Side-chain changes in a minibinder designed against 2-dehydropantoate 2-reductase

The target was 2-dehydropantoate 2-reductase from Hoeflea.

Target sequence: MSLAGGNNGMPRIGIMGAGAIGLYVGGMLATAGARVTFAARGRTLDALSRGLAVTRIGGFKAELKPERYRAGGVSELAGCDVILFCTKSGDTEDAARELEGVLSKPVTVISLQNGVGNIDLLSSSLPGHEIVAGTVPFNVVRMSPNAVHCAMTGRVLIGPGAASQRLVEAVQGSPLAIEIRDDINAVLWGKLMLNLNNGLNVVSGVPLRQQFTDPGYRQVLAMAMDELLAALDAAGIEPAGATRTSPRLIPKVLRLPTWLFRIIARQQLRMDATARSSSWDDLKAGRVPETAFLNGAVCRLAETQGLQAPVNRFISDMVEQAFAAGASPEMTGPQLLARVRTALN

Starting binder sequence: SLKDLIRHLRPLLEEAWQPRELESPKLSATKKEIRSLSDKVLDAAENGDVKAMNANAAKAPPESDLFLDALDEDDAALAARKAATGESN

Backbone model:
Amino acid sequence: MSLAGGNNGMPRIGIMGAGAIGLYVGGMLATAGARVTFAARGRTLDALSRGLAVTRIGGFKAELKPERYRAGGVSELAGCDVILFCTKSGDTEDAARELEGVLSKPVTVISLQNGVGNIDLLSSSLPGHEIVAGTVPFNVVRMSPNAVHCAMTGRVLIGPGAASQRLVEAVQGSPLAIEIRDDINAVLWGKLMLNLNNGLNVVSGVPLRQQFTDPGYRQVLAMAMDELLAALDAAGIEPAGATRTSPRLIPKVLRLPTWLFRIIARQQLRMDATARSSSWDDLKAGRVPETAFLNGAVCRLAETQGLQAPVNRFISDMVEQAFAAGASPEMTGPQLLARVRTALN
Amino acid sequence: SLKDLIRHLRPLLEEAWQPRELESPKLSATKKEIRSLSDKVLDAAENGDVKAMNANAAKAPPESDLFLDALDEDDAALAARKAATGESN
Repeated sequence: MSLAGGNNGMPRIGIMGAGAIGLYVGGMLATAGARVTFAARGRTLDALSRGLAVTRIGGFKAELKPERYRAGGVSELAGCDVILFCTKSGDTEDAARELEGVLSKPVTVISLQNGVGNIDLLSSSLPGHEIVAGTVPFNVVRMSPNAVHCAMTGRVLIGPGAASQRLVEAVQGSPLAIEIRDDINAVLWGKLMLNLNNGLNVVSGVPLRQQFTDPGYRQVLAMAMDELLAALDAAGIEPAGATRTSPRLIPKVLRLPTWLFRIIARQQLRMDATARSSSWDDLKAGRVPETAFLNGAVCRLAETQGLQAPVNRFISDMVEQAFAAGASPEMTGPQLLARVRTALN
Repeated sequence: SLKDLIRHLRPLLEEAWQPRELESPKLSATKKEIRSLSDKVLDAAENGDVKAMNANAAKAPPESDLFLDALDEDDAALAARKAATGESN
């Protein structure tokens, strides 16, 4: 394989999934001067013909004219050297099949999706291509079909791979950083600890700040996290944290009395009083749930180790029922804790 | 271990006790009381005295919510002021 002569120093970067994360990361790459192609449809594709707005806490604003990127259907990704896979996890299999249908040469596909299990699906659906794990440990809000905002700081984390260093370099003209992690799988498991909250939020139906100030909800979340940690221990996996608090300490912090918890977690609780999780937004919009890649991943890991994850299973079942009904069961903290305690018997 | 938790919590709490630009004398007095109570909870936990830890955790003063809300408001006001002036600090 040609090392230097076959690459002109500018990777062609495709974005599969032009949602909030795809538009933000792709927009930051385009801001830095990278060659970016968005696979988009409908209103998003139409709006991208007029440009893309990317904003970030701290005052960064970019108004990208359409000439700064390419946009079109999935077939426009055929010439890309690396694909950032940014669809919702529930859409992974269908989106991967569509992508496979347009690719004619081996490429690197980097998942920036939520949850655990996407790499296995991508590997099976995209044989002959390199699949690299990654994660985005910050939230991006879609302000309009062609405008995204990130109200927090953070860096994209990706595993090592053939395109990884080039991607790190390609973003270096924007305020977004991309970091290569040899321990990316441990990071995904550590992030899953926090993402177990998403299913709980669907079941509670209340804003996140309200949820976290209720000790019943915090205890249920801590119990779900305990099951993950037990399964990880049995599997010999040490989860890595991206925060100041080790993943192993988070369940203990959640169990603190509320006044102390609020002091310790005050920065994490700094959010709009009406803010809910992305899983609640998926429920409201009638989208496919990601629970199989969240609480479901805990259940599967536990099963491989001869263990049970009854709290995660209960939450997963409640989320699936909520999505089938199109509505949250709106269980209170005391109700949920009582139900979970019964399931442990 | 509980000792590992305490080692992680103490620096995080120290940040909460720092003087604030918009801190009233009443807020300062309430902060001192809450700090004293948190120290008792952490000391009891570190010594393995679960009964004392729980007893002190249950004593949170009625004004603790006002203090926590004031911390959130003060942090937000400072961030807004810095954004508006851009050059003050």

All structures and outcomes described here were predicted computationally, and none was tested by experiment.

The first candidate combined Ala55Glu and Leu71Ala, and was predicted to bind far worse than the starting design. Both positions lay in the binder's third helix, where Ala55 had made no lasting target contact and Leu71 had only grazed target Arg266. The candidate could not be placed reliably on the target, and these sparse contacts did not explain why. The starting design remained the parent sequence, to which the next changes were applied.

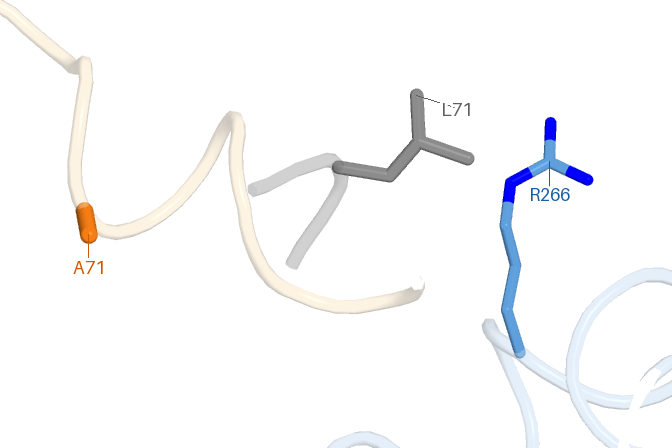
Leu71Ala overlaid on the parent's pose near target Arg266, with the old side chain in gray, the new one in orange and the target in blue. Dashes in these pictures mark polar contacts in a single prediction; the text goes by what most predictions agree on, which may be fewer bonds.

For Leu37Phe with Leu71Ala, the binding prediction was a large loss. Binder Leu37, in the second helix, had rested against target Trp259, but no dependable binding mode emerged after the changes. The larger phenylalanine may have crowded the tryptophan, although suspicion also fell on Leu71Ala, now common to two discarded candidates.

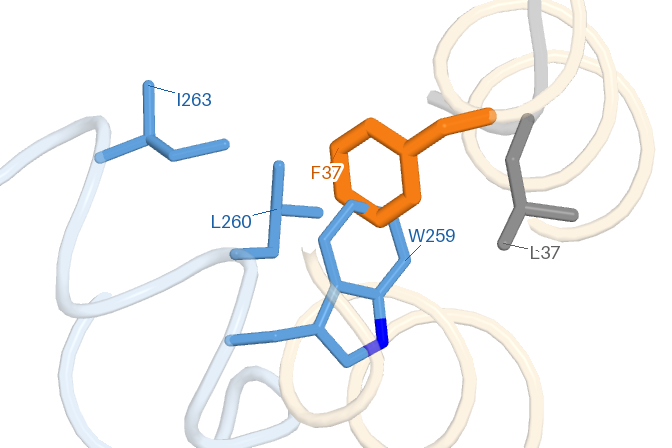
Leu37Phe overlaid on the parent's pose, with target Trp259, Leu260 and Ile263.

With Leu5Phe and Ala57Thr, the modelled binder fell far short of the parent sequence. In the first helix, Phe5 kept the leucine's contacts with target Leu249 and Lys252 and added Val253. In the third, Thr57 preserved the packing against target Pro257 and the backbone hydrogen bond to Trp259. Elsewhere, however, binder Glu15 lost its salt bridge to target Arg244, and binder Leu37 left Trp259. The added bulk may have unsettled the wider interface, and neither change was kept.

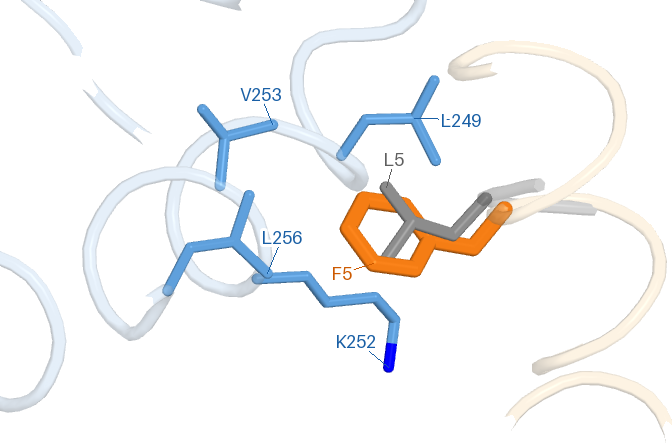
Leu5Phe with target Leu249, Lys252, Val253 and Leu256.

Ala16Val with Ala55Glu was a winner for predicted binding. In the first helix, Ala16 had scarcely reached target Ile263 and Arg266, whereas the larger, branched valine packed against Ile263. Binder Leu71 also settled against Arg266, although several other contacts with Trp259 and Ile263 lapsed. Glu55, like the alanine before it, made no steady contact, so valine was the likelier, though unproven, source of the gain. The tolerance of Glu55 here further implicated Leu71Ala in the first candidate's loss. This design became the parent sequence.

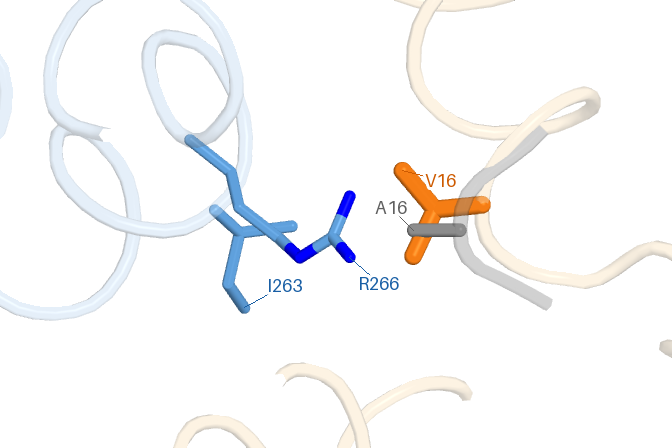
Ala16Val with target Ile263 and Arg266.

For Ser24Thr with Pro61Val, the computed result was a gain in binding. Binder position 24, in a loop, did not engage the target with either side chain. In the third helix, Val61 lay against target Trp259 as the proline had. Binder Ile34 regained Trp259 and added target Ile263, while His8 lost target Thr245 and Leu9 lost target Ile264. Replacing proline restores a backbone hydrogen-bond donor, which may have steadied the helix beside the tryptophan, but the two changes were not separated. Both were carried into the new parent sequence.

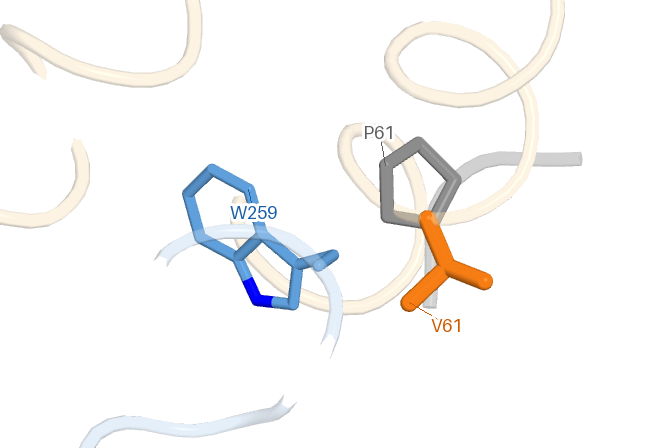
Pro61Val with target Trp259.

Leu9Trp and Ile34Asp gave a binder predicted to perform far below the parent sequence. Leu9, in the first helix, had contacted target Leu256, and Ile34, in the second, had spanned target Trp259 and Ile263. No convincing complex was obtained, and the pair was dropped. Burying an aspartate against nonpolar groups is costly, and tryptophan may have been too large for position 9, so either could have been responsible.

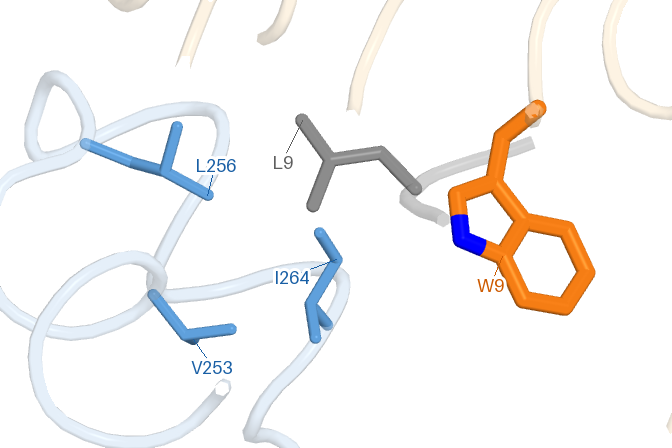
Leu9Trp overlaid on the parent's pose, with target Val253, Leu256 and Ile264.

Thr30Ile with Phe67Tyr was judged neutral for predicted binding. Position 30, in the binder's second helix, had no persistent target contact before or after. In the third helix, Tyr67 met target Ile263 as phenylalanine had, although binder Val16 lost its contact with that residue. The shared aromatic ring probably preserved the packing, with no evident benefit from the hydroxyl. The parent sequence was retained.

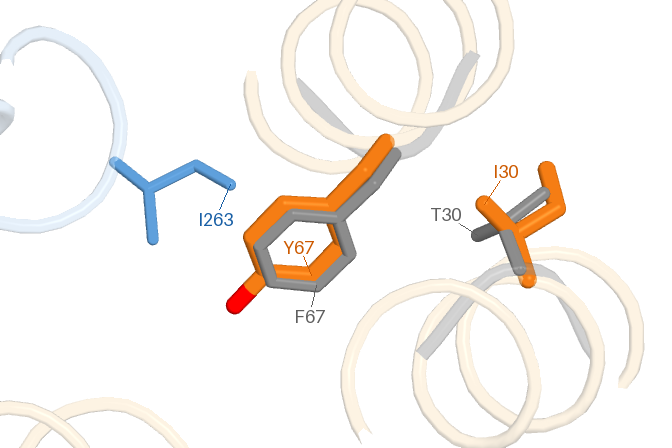
Phe67Tyr and Thr30Ile, with target Ile263.

For Leu68Val with Asp75Ile, both in the third helix, the prediction was essentially unchanged binding. The shorter Val68 only brushed target Arg262, against which leucine had packed, and Ile75 replaced a salt bridge to target Arg270 with a packing contact. Arginine has a hydrocarbon stem as well as a charged tip, which may explain why Arg270 accepted either partner. Neither change was adopted.

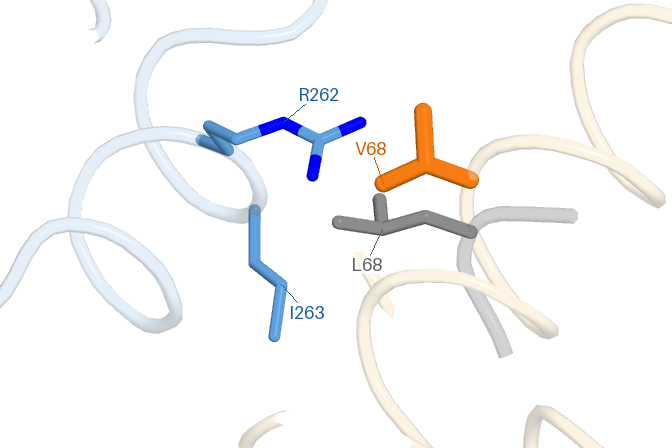
Leu68Val with target Arg262 and Ile263.

The candidate carrying Ser64Tyr and Phe67Val trailed the parent sequence by a wide margin in predicted binding. In the third helix, the small Ser64 had fitted against target Trp259 and Ile263, with Phe67 also covering Ile263. The altered binder had no trustworthy placement and was set aside. Tyrosine plausibly overfilled a tight space, while valine may have been too short to replace the ring.

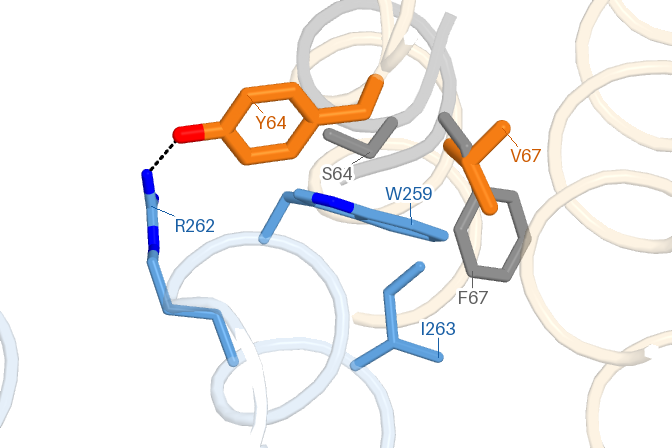
Ser64Tyr and Phe67Val overlaid on the parent's pose, with target Trp259, Arg262 and Ile263.

Leu13Tyr with Ala60Tyr lost heavily in modelled binding and was not kept. In the first helix, Leu13 had touched target Leu260 and Ile264, but Tyr13 held only Leu260. In the third, Tyr60 lost the alanine's contact with target Trp259. New contacts formed near the binder's amino terminus, while its Ile34 parted from both Trp259 and Ile263. The larger rings appeared to disrupt the close fit at the hydrophobic centre.

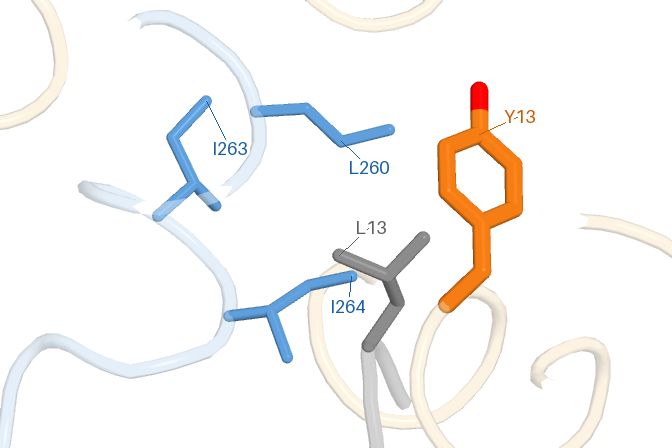
Leu13Tyr with target Leu260, Ile263 and Ile264.

For Val16Ala with Val61Pro, which restored two starting residues, the binding prediction was a large loss. Binder Ala16 again hardly reached target Ile263, and Pro61 made no sustained contact. The binder shifted on the target, its Val41 and Ser64 losing Trp259 and its Ile34 losing Ile263. Because Thr24 and Glu55 were still present, the result tied the earlier gains to one or both valines, and both stayed in the parent sequence.

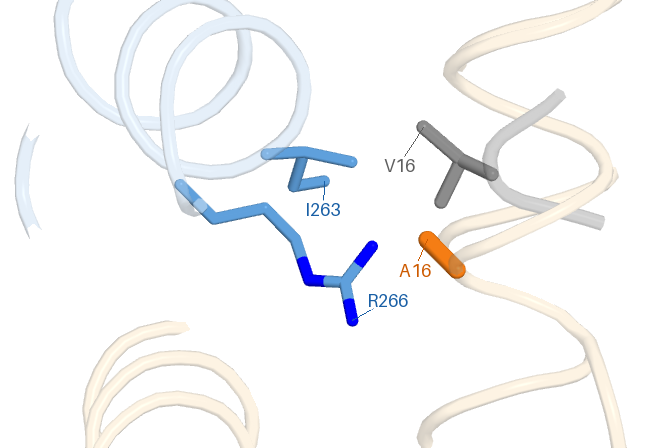
Val16Ala with target Ile263 and Arg266.

With Ala57Val and Val61Ala, the binder was expected to perform much like the parent sequence, which was retained. In the third helix, Val57 turned a marginal contact with target Trp259 into packing, and Ala61 still lay against the same ring. Valine was therefore not essential at position 61, at least when position 57 was enlarged, perhaps because one change offset the other.

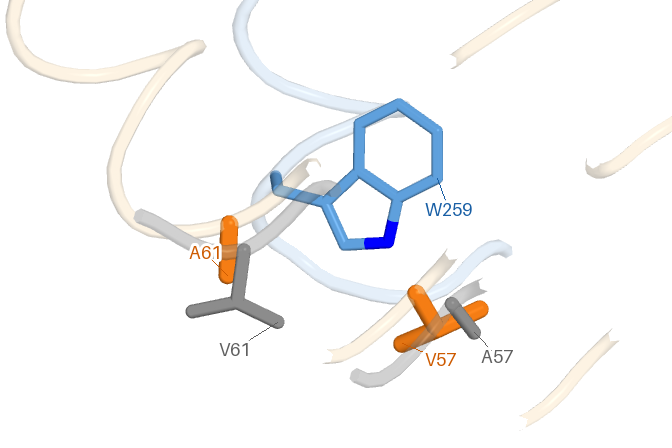
Val61Ala and Ala57Val, with target Trp259.

Ser64Asp with Leu68Gln was a major setback for predicted binding. In the third helix, Asp64 kept target Trp259 and formed a salt bridge to Arg262, but lost Ile263. Gln68 exchanged packing against Arg262 for a hydrogen bond to target Arg266. The new polar interactions probably did not repay the cost of stripping water from these groups beside a hydrophobic patch. The pair was rejected.

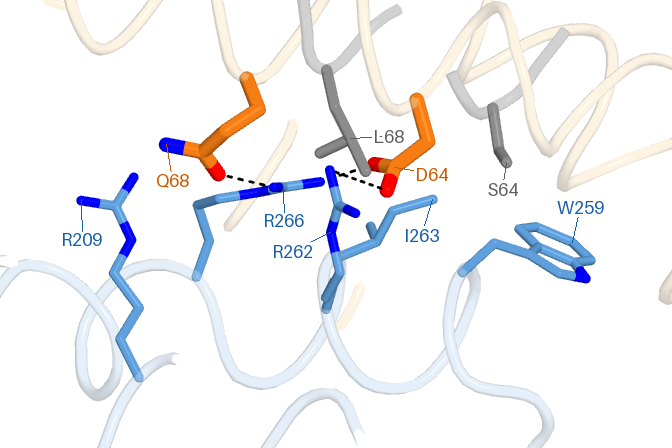
Ser64Asp and Leu68Gln, with target Arg209, Trp259, Arg262, Ile263 and Arg266.

For Leu9Tyr with Leu68Asp, the computed verdict was a loss of binding, and the parent sequence stood. Binder Tyr9 retained target Leu256, packed against Lys252 and hydrogen-bonded to that lysine's backbone. Binder Asp68 replaced packing against target Arg262 with a salt bridge. However, binder Phe67 lost target Ile263, and binder Arg20 approached the like-charged target Arg270. These costs may have outweighed the added bonds.

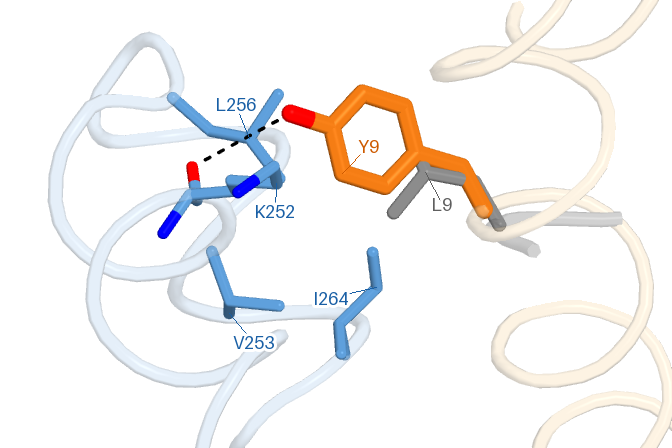
Leu9Tyr with target Lys252, Val253, Leu256 and Ile264.

The best design overall was thus the fifth candidate, carrying Ala16Val, Ser24Thr, Ala55Glu and Pro61Val. It was predicted to bind far better than the starting design, and its interface was modelled with confidence.

Final binder sequence: SLKDLIRHLRPLLEEVWQPRELETPKLSATKKEIRSLSDKVLDAAENGDVKAMNENAAKAVPESDLFLDALDEDDAALAARKAATGESN

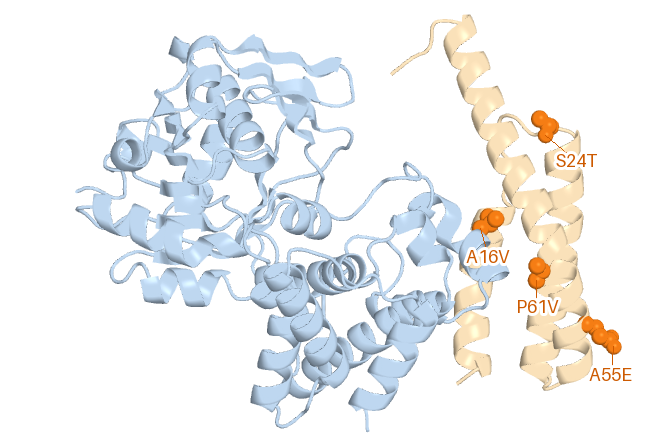
The final complex, with the target in pale blue, the binder in pale orange and the side chains that differ from the start as orange spheres.

Taken together, the predictions favoured close, largely nonpolar packing around target Trp259 and Ile263. On the binder, this meant valine at 16, isoleucine at 34, valine at 41, small residues at 60 and 64, a compact nonpolar residue other than proline at 61, and an aromatic ring at 67. Binder Leu5, Leu9 and Leu13 covered target Lys252, Leu256, Leu260 and Ile264, and Leu71 appeared worth preserving against Arg266. Binder Glu15, Asp65 and Asp75 paired with target Arg244, Arg262 and Arg270, respectively, although the last salt bridge seemed replaceable. With the caveat that changes were always tested in pairs, the predictions disfavoured aromatic bulk at binder positions 5, 9, 13, 37, 60 and 64, aspartate at 34 or 64, and polar residues at 68, even where a new hydrogen bond or salt bridge formed.